The target was a cupin domain-containing protein with the sequence: MAAIGNPLSKTTATPNVNAVDAREIPELDPQPRDADGHGYVDFLASDKLSVGLAVWPRGATDHQRPHSEDEVYYVIEGRGTIRVADEDRLVQPGSLIFVGAGVEHRFHDIEDDLRVLVFWAPPHATRS

The starting design was an antibody Fv, numbered sequentially along each chain: VH: QVQLVQSGAEVKKPGASVKVSCKAFGYTSTSRIMHWVRQAPGQGLEWVGWISLGDGEINYAQKFQGRVTMTRDTSISTAYMELSRLRSDDTAVYYCARKEIDELTDERKMYWGQGTMVTVSS VL: DIQMTQSPSSVSASVGDRVTIACRASQSVNNYLNWYQQRPGKAPQLLIYAASTLRSGVPSRFSGSGSGTDFTLTINSLQPEDFATYYCQQAFGWTRTFGGGTKLEIK

The two are predicted to dock like this:
Amino acid sequence: MAAIGNPLSKTTATPNVNAVDAREIPELDPQPRDADGHGYVDFLASDKLSVGLAVWPRGATDHQRPHSEDEVYYVIEGRGTIRVADEDRLVQPGSLIFVGAGVEHRFHDIEDDLRVLVFWAPPHATRS
Amino acid sequence: QVQLVQSGAEVKKPGASVKVSCKAFGYTSTSRIMHWVRQAPGQGLEWVGWISLGDGEINYAQKFQGRVTMTRDTSISTAYMELSRLRSDDTAVYYCARKEIDELTDERKMYWGQGTMVTVSS
Amino acid sequence: DIQMTQSPSSVSASVGDRVTIACRASQSVNNYLNWYQQRPGKAPQLLIYAASTLRSGVPSRFSGSGSGTDFTLTINSLQPEDFATYYCQQAFGWTRTFGGGTKLEIK
């Protein structure tokens, strides 16, 4: 099965590929940024999951709404708090947070610029 | 550990308002969310809403929208719940409650205030 | 708000019996479902969170199961201290809703 979700490299080739798909996270720069400086890029996907990178600068407001996918955050850089439902947890580099499908959540009290890996299952539905 | 101390019992007439306080002591969690739950005599539990003592975020049950106001005073670690336009069916014990989460084990524990009886009678 | 329907509203049982209490949500709450026990004149106590995780110190005769919309609290081999009222509560998202309660009485 060919991997899906690399928007820059899709080809109409034949289907069965076991090749490594490796990415270097420090080279990614999520664009565009909104008025609060938040950025997000999906950079890897298959038919069962996708991976993106989100950034929130210090002091940003996280405006996100609940998602239909399960998601996992892994904090690469920064410090702040995540609220998932009625629970807050401090986050720092190395923090891993599961958020179930449909559960309200947001980062808040962002004390240092956040750079966060986001894993989605099923793949993140990018809407327009 | 965590202790929640509420204001004393209140007797009110229909149409009045009541404001109940809940002071928090001894908490260790970064979560500062305070829930309010009421229970009319002989009846079940009813969630009223919550407020964060940290950032002031508020969520109310739909039934109480427009009549309940939750506020906080962070300098004294106190949450308030005010219910206006009281009716006799607002007679209940009003509890504050707080979830603590052990960040190492992920164990959850709920701490409850002692309850505040609010009686609404003509 | 998500509605929670709890059944039965009361049950009579004897020490040593097995009791099952059902709870249904009006929409999926995944596993974000709590069970509380309330003894007369006392504040409620959390028994189970995340549908099936017993809070520390809760006896193993209590168990929870289910996900999505249908949940069950089971008490095996009832003890005298288990005669109380039990509430489910959805904990999905930012709001909460209790079920109507199940009063467990000694037969």

Every structure and effect on binding described here was a computed estimate, presumably reasonable but not measured.

Against the starting design, which served as the incumbent, the heavy-chain S31R/E57D candidate lost on predicted affinity. Heavy-chain Ser31 had only grazed target Asp86 and Asp88, whereas heavy-chain Glu57 had formed salt bridges with target Arg83 and Arg106. Aspartate keeps the charge but is a methylene shorter, so it may have reached those arginines less well. The candidate could not be placed reliably, and neither substitution could be blamed alone.

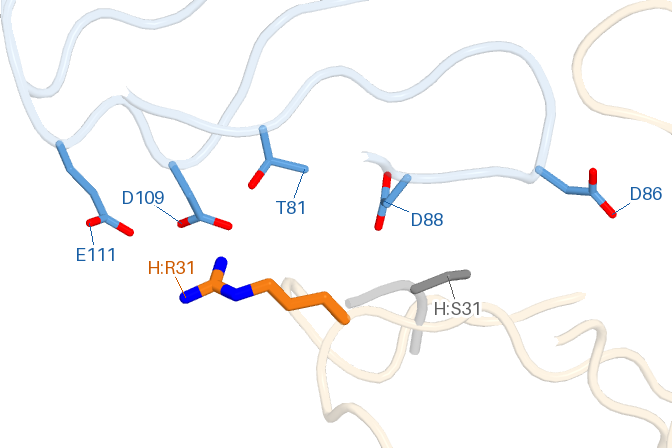
Heavy-chain S31R laid onto the incumbent's pose near target Asp86, Asp88 and Asp109, with the old side chain gray, the new one orange and target residues blue. Only one of the repeated predictions is pictured each time, with dashes for its possible hydrogen bonds; the text counts only contacts that most of the models share.

Calculations indicated that heavy-chain T30R/K99N strongly disfavored complex formation. Heavy-chain Thr30 had rested against target Leu90, and Lys99 in CDR-H3 had paired with both Asp86 and Glu87 of the target. No dependable structure emerged, but a short, neutral asparagine cannot replace those salt bridges. That was a plausible cause, although the bulky arginine may also have contributed.

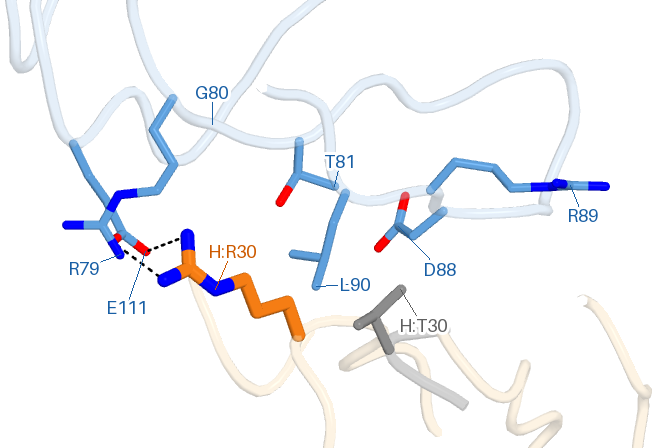
Heavy-chain T30R beside target Asp88, Arg89 and Leu90.

After light-chain N30Q, the predicted affinity was lower. Light-chain Asn30 had hydrogen-bonded to the backbone of target Ala101. Glutamine offers the same amide on a longer arm, and a backbone partner has little freedom to adjust. The extra length may therefore have spoiled the geometry, though the new contacts remained uncertain.

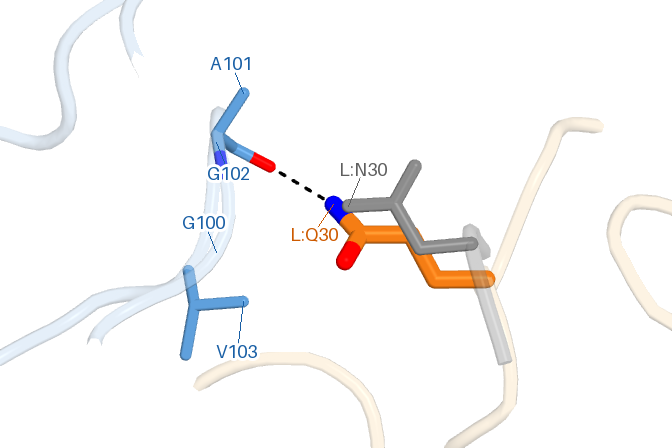
Light-chain N30Q beside the target loop from Gly100 to Val103.

Light-chain G93Y, within CDR-L3, was predicted to disfavor binding. The glycine had made only glancing contact with target Ala85, Asp86, Val103 and Glu104, and the tyrosine's position was unresolved. A residue with little contact can still matter: glycine may have allowed a close approach or a backbone conformation that tyrosine could not.

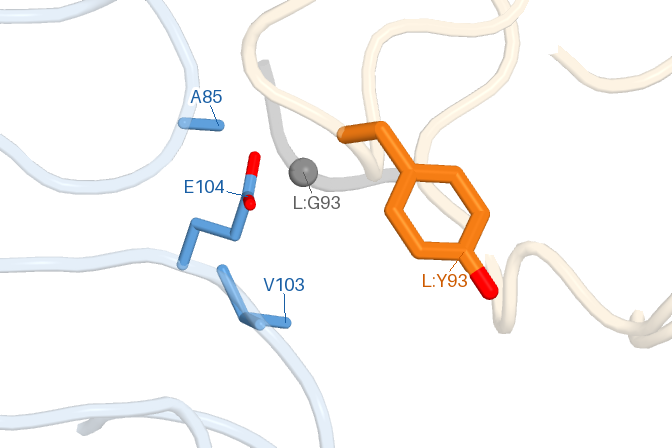
Light-chain G93Y near target Ala85, Val103 and Glu104.

Heavy-chain I33Y/light-chain F92Y was expected to make a far worse binder. Heavy-chain Ile33 had lain against target Arg83 and Asp86, and light-chain Phe92 against target Gly102 and Val103. One substitution exchanged a branched aliphatic group for a larger ring, while the other added a hydroxyl to a nonpolar contact. Either could have disturbed the fit, and no reliable model distinguished them.

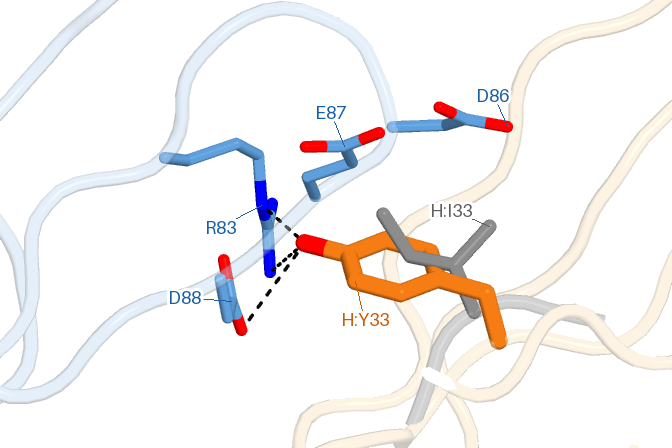
Heavy-chain I33Y near target Arg83, Asp86, Glu87 and Asp88.

Against the incumbent, still the starting design, heavy-chain R108E lost heavily on predicted affinity. The arginine had formed a salt bridge with target Glu87. Although the candidate's arrangement was uncertain, reversing the charge would be expected to turn that attraction into repulsion, beside a stretch of three consecutive acidic target residues.

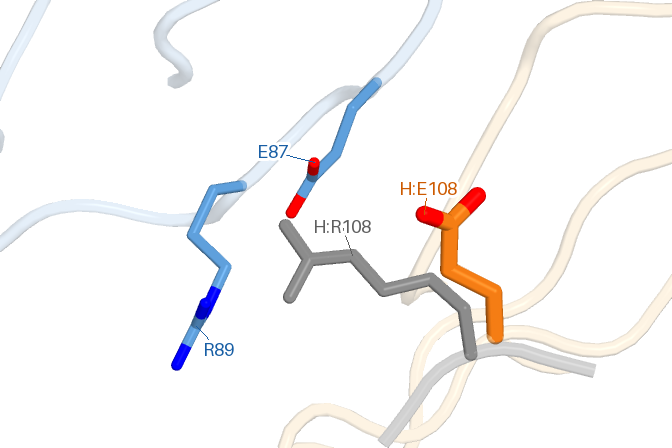
Heavy-chain R108E with target Glu87 and Arg89.

The calculations indicated that heavy-chain I101L disfavored the complex. The isoleucine had nestled against target Glu87, but the leucine could not be located with confidence. Because these isomers are similarly hydrophobic and differ in where they branch, the result suggested a preference for shape, either at the contact or within CDR-H3 itself.

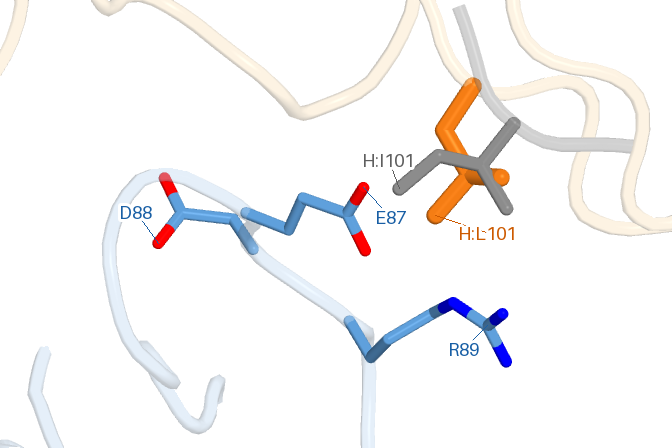
Heavy-chain I101L alongside target Glu87, Asp88 and Arg89.

After heavy-chain D106Y/light-chain G93Y, the computed affinity was much lower. Heavy-chain Asp106 had formed a salt bridge with target Arg89, while light-chain Gly93 had merely skirted the target. The new contacts were undetermined. Since G93Y alone had carried a smaller penalty, replacing the aspartate probably added to the damage.

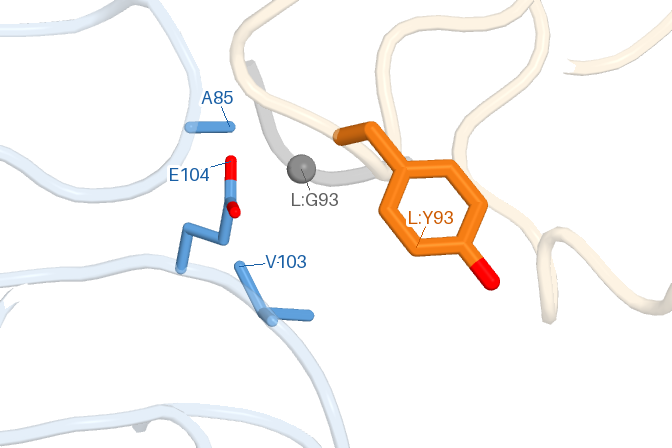
Light-chain G93Y in the paired candidate, with target Ala85, Val103 and Glu104.

Light-chain F92M/G93E, at adjacent positions in CDR-L3, was predicted to disfavor binding. A flexible methionine replaced the flat ring that had covered target Gly102 and Val103, and a carboxylate appeared where glycine had approached target Asp86 and Glu104. Poorer packing, charge repulsion and the loss of glycine's flexibility were all plausible, but no trustworthy structure separated them.

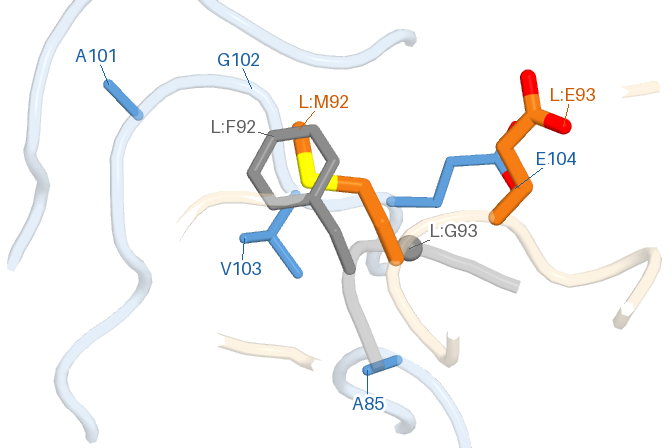
Light-chain F92M/G93E near target Ala85, Gly102, Val103 and Glu104.

By prediction, light-chain A91S gave a far poorer binder. The alanine had only brushed target Ala85, and the serine candidate could not be positioned reliably. A hydroxyl can be costly if buried without a partner, but the contacts did not explain so large an effect.

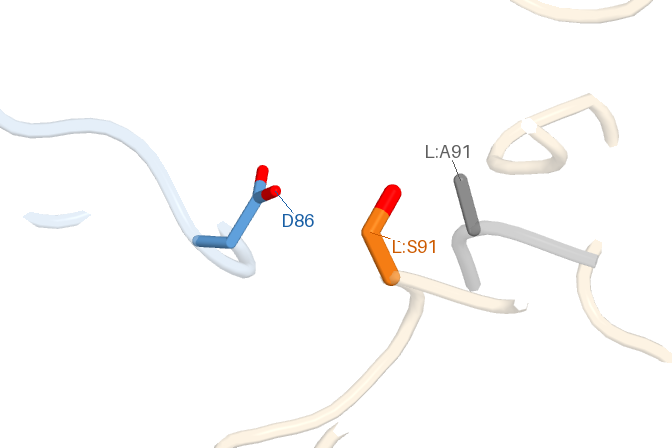
Light-chain A91S beside target Asp86.

Against the incumbent, heavy-chain D106Y/light-chain R96Y roughly tied on predicted affinity and was not carried forward. Heavy-chain Tyr106 replaced the salt bridge to target Arg89 with a hydrogen bond and packing. Light-chain Arg96 had formed a salt bridge with target Asp86 and lain against it; the tyrosine kept that packing and hydrogen-bonded to both the side chain and backbone of the aspartate. Nearby, light-chain Trp94 gained contact with target Arg83 but lost its backbone hydrogen bond to target Glu104. The new neutral contacts apparently balanced what had been given up.

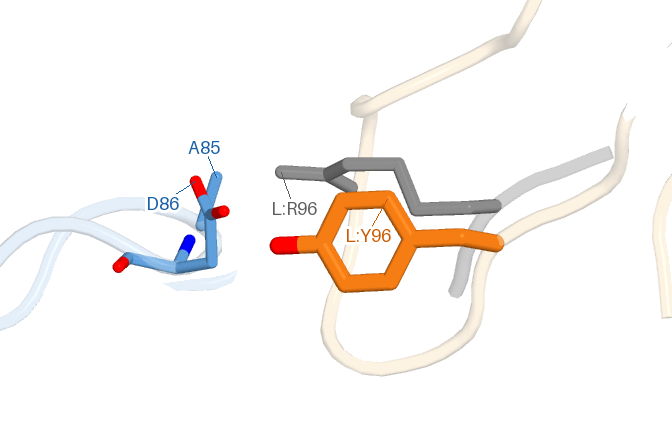
Light-chain R96Y with target Ala85 and Asp86.

Calculations on heavy-chain D106Y alone indicated that it strongly disfavored complex formation. The salt bridge to target Arg89 was removed, and this time no dependable replacement was modelled. Comparison with the preceding candidate implied that light-chain R96Y had compensated, so the cost of losing this ion pair depended on the rest of the interface.

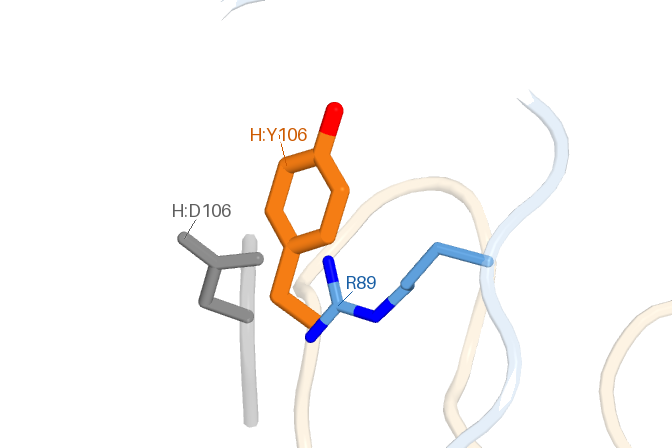
Heavy-chain D106Y beside target Arg89.

After heavy-chain S31R alone, the expected affinity was lower. The serine had lightly touched target Asp86 and Asp88, and the arginine's contacts could not be established. Nearby acids were evidently not enough to reward a positive charge, perhaps because the side chain was too long for the site. This result also left open whether heavy-chain E57D had done any harm in the earlier pair.

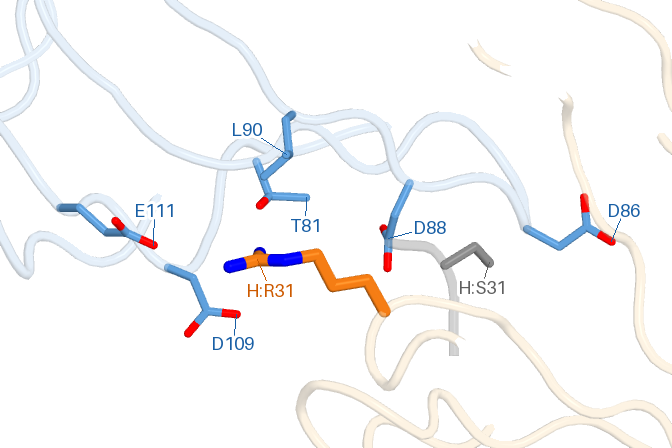
Heavy-chain S31R laid onto the incumbent's pose among target Asp86, Asp88, Leu90 and Asp109.

Light-chain A91Y, within CDR-L3, was computed to disfavor binding. A large ring replaced the methyl group that had just reached target Ala85, and its placement was uncertain. Crowding was possible, but size alone could not account for this position, since the smaller serine had fared worse. Both replacements introduced a hydroxyl, which may have been poorly accommodated.

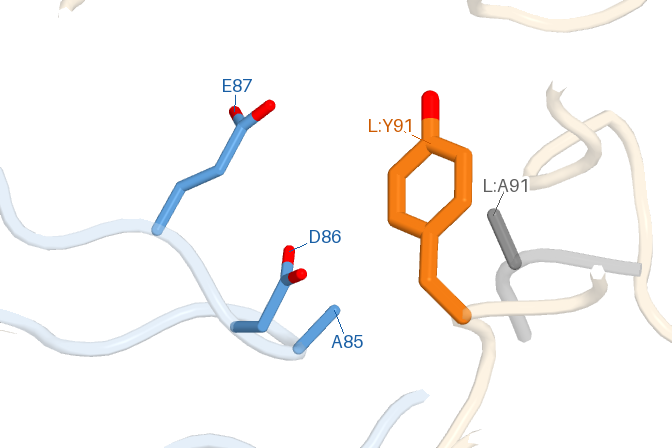
Light-chain A91Y near target Ala85, Asp86 and Glu87.

Light-chain W94F was expected to make a better binder, and this candidate became the incumbent. The tryptophan had hydrogen-bonded to the backbone of target Ala85 and lain across target Ala85, Glu104, His105 and Arg106. Phenylalanine, lacking the indole NH, gave up that bond and settled against target Arg83, Ala85 and Glu104, while its own backbone retained a hydrogen bond to target Glu104. The smaller ring may have fitted this surface well enough to outweigh the lost polar contact.

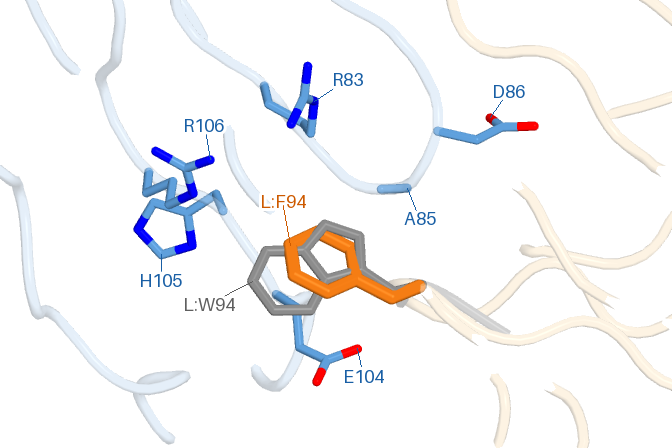
Light-chain W94F among target Arg83, Ala85, Glu104, His105 and Arg106.

Against this new incumbent, the candidate adding heavy-chain S31N won on predicted affinity and took its place. Serine had made only marginal contact with target Asp86, Glu87 and Asp88. Asparagine hydrogen-bonded to the backbone of both aspartates and rested against the glutamate, although a hydrogen bond between heavy-chain Asp55 and target His108 was lost. A compact amide seemed to suit the site, reaching main-chain groups that serine had missed without the bulk of arginine.

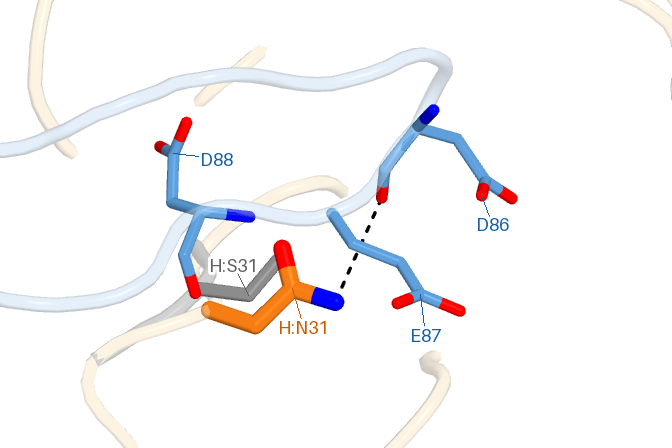
Heavy-chain S31N alongside target Asp86, Glu87 and Asp88.

Calculations indicated that adding heavy-chain G54S/light-chain R96S favored complex formation over the incumbent, and both substitutions were kept. Heavy-chain Gly54 had made no persistent contact, and its replacement only grazed target Arg83, Asp88, His108 and Asp109. Light-chain Ser96 surrendered the arginine's salt bridge and packing with target Asp86 and found no lasting partner on the target. Elsewhere, heavy-chain Asp55 came to rest against target His108. Contacts seen in the starting design also returned, with heavy-chain Trp50 against target Arg83 and light-chain Asn30 bonded to the backbone of target Ala101. The benefit may have come from a resettling of the loops, and neither substitution could be credited alone.

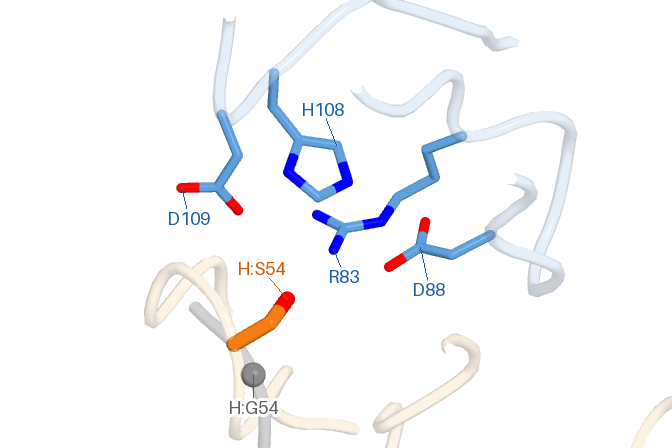
Heavy-chain G54S near target Arg83, Asp88, His108 and Asp109.

The best design overall combined heavy-chain S31N/G54S with light-chain W94F/R96S. It was predicted to bind far better than the start, and its interface was modelled with moderate confidence. Its sequence was: VH: QVQLVQSGAEVKKPGASVKVSCKAFGYTSTNRIMHWVRQAPGQGLEWVGWISLSDGEINYAQKFQGRVTMTRDTSISTAYMELSRLRSDDTAVYYCARKEIDELTDERKMYWGQGTMVTVSS VL: DIQMTQSPSSVSASVGDRVTIACRASQSVNNYLNWYQQRPGKAPQLLIYAASTLRSGVPSRFSGSGSGTDFTLTINSLQPEDFATYYCQQAFGFTSTFGGGTKLEIK

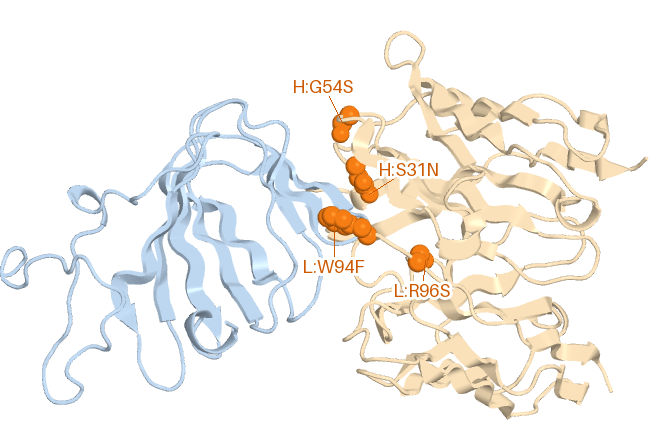
The whole final complex, with the target pale blue, the binder pale orange and the side chains that differ from the start as orange spheres.

The predictions favored a binder that matched the target's separate patches of charge. Target Asp86 and Glu87 were met by positive heavy-chain Lys99 and Arg108, with a hydrogen bond from heavy-chain His35. Target Arg83 and Arg106 were met by acidic heavy-chain Asp55 and Glu57, and target Arg89 by heavy-chain Asp106. Around these pairs, the preferred design used branched isoleucines at heavy-chain 33 and 101, phenyl rings at light-chain 92 and 94, and short amides at heavy-chain 31 and light-chain 30 to engage the target backbone. Some of these preferences rested only on modelled contacts or paired substitutions.

The predictions argued against reversing the charge at heavy-chain 108, placing tyrosine alone at heavy-chain 106 or arginine at heavy-chain 31, lengthening light-chain Asn30, and enlarging light-chain Ala91 or Gly93. They did not require every salt bridge: light-chain Arg96 was dispensable in both combinations that replaced it, and the favored design carried a small serine there.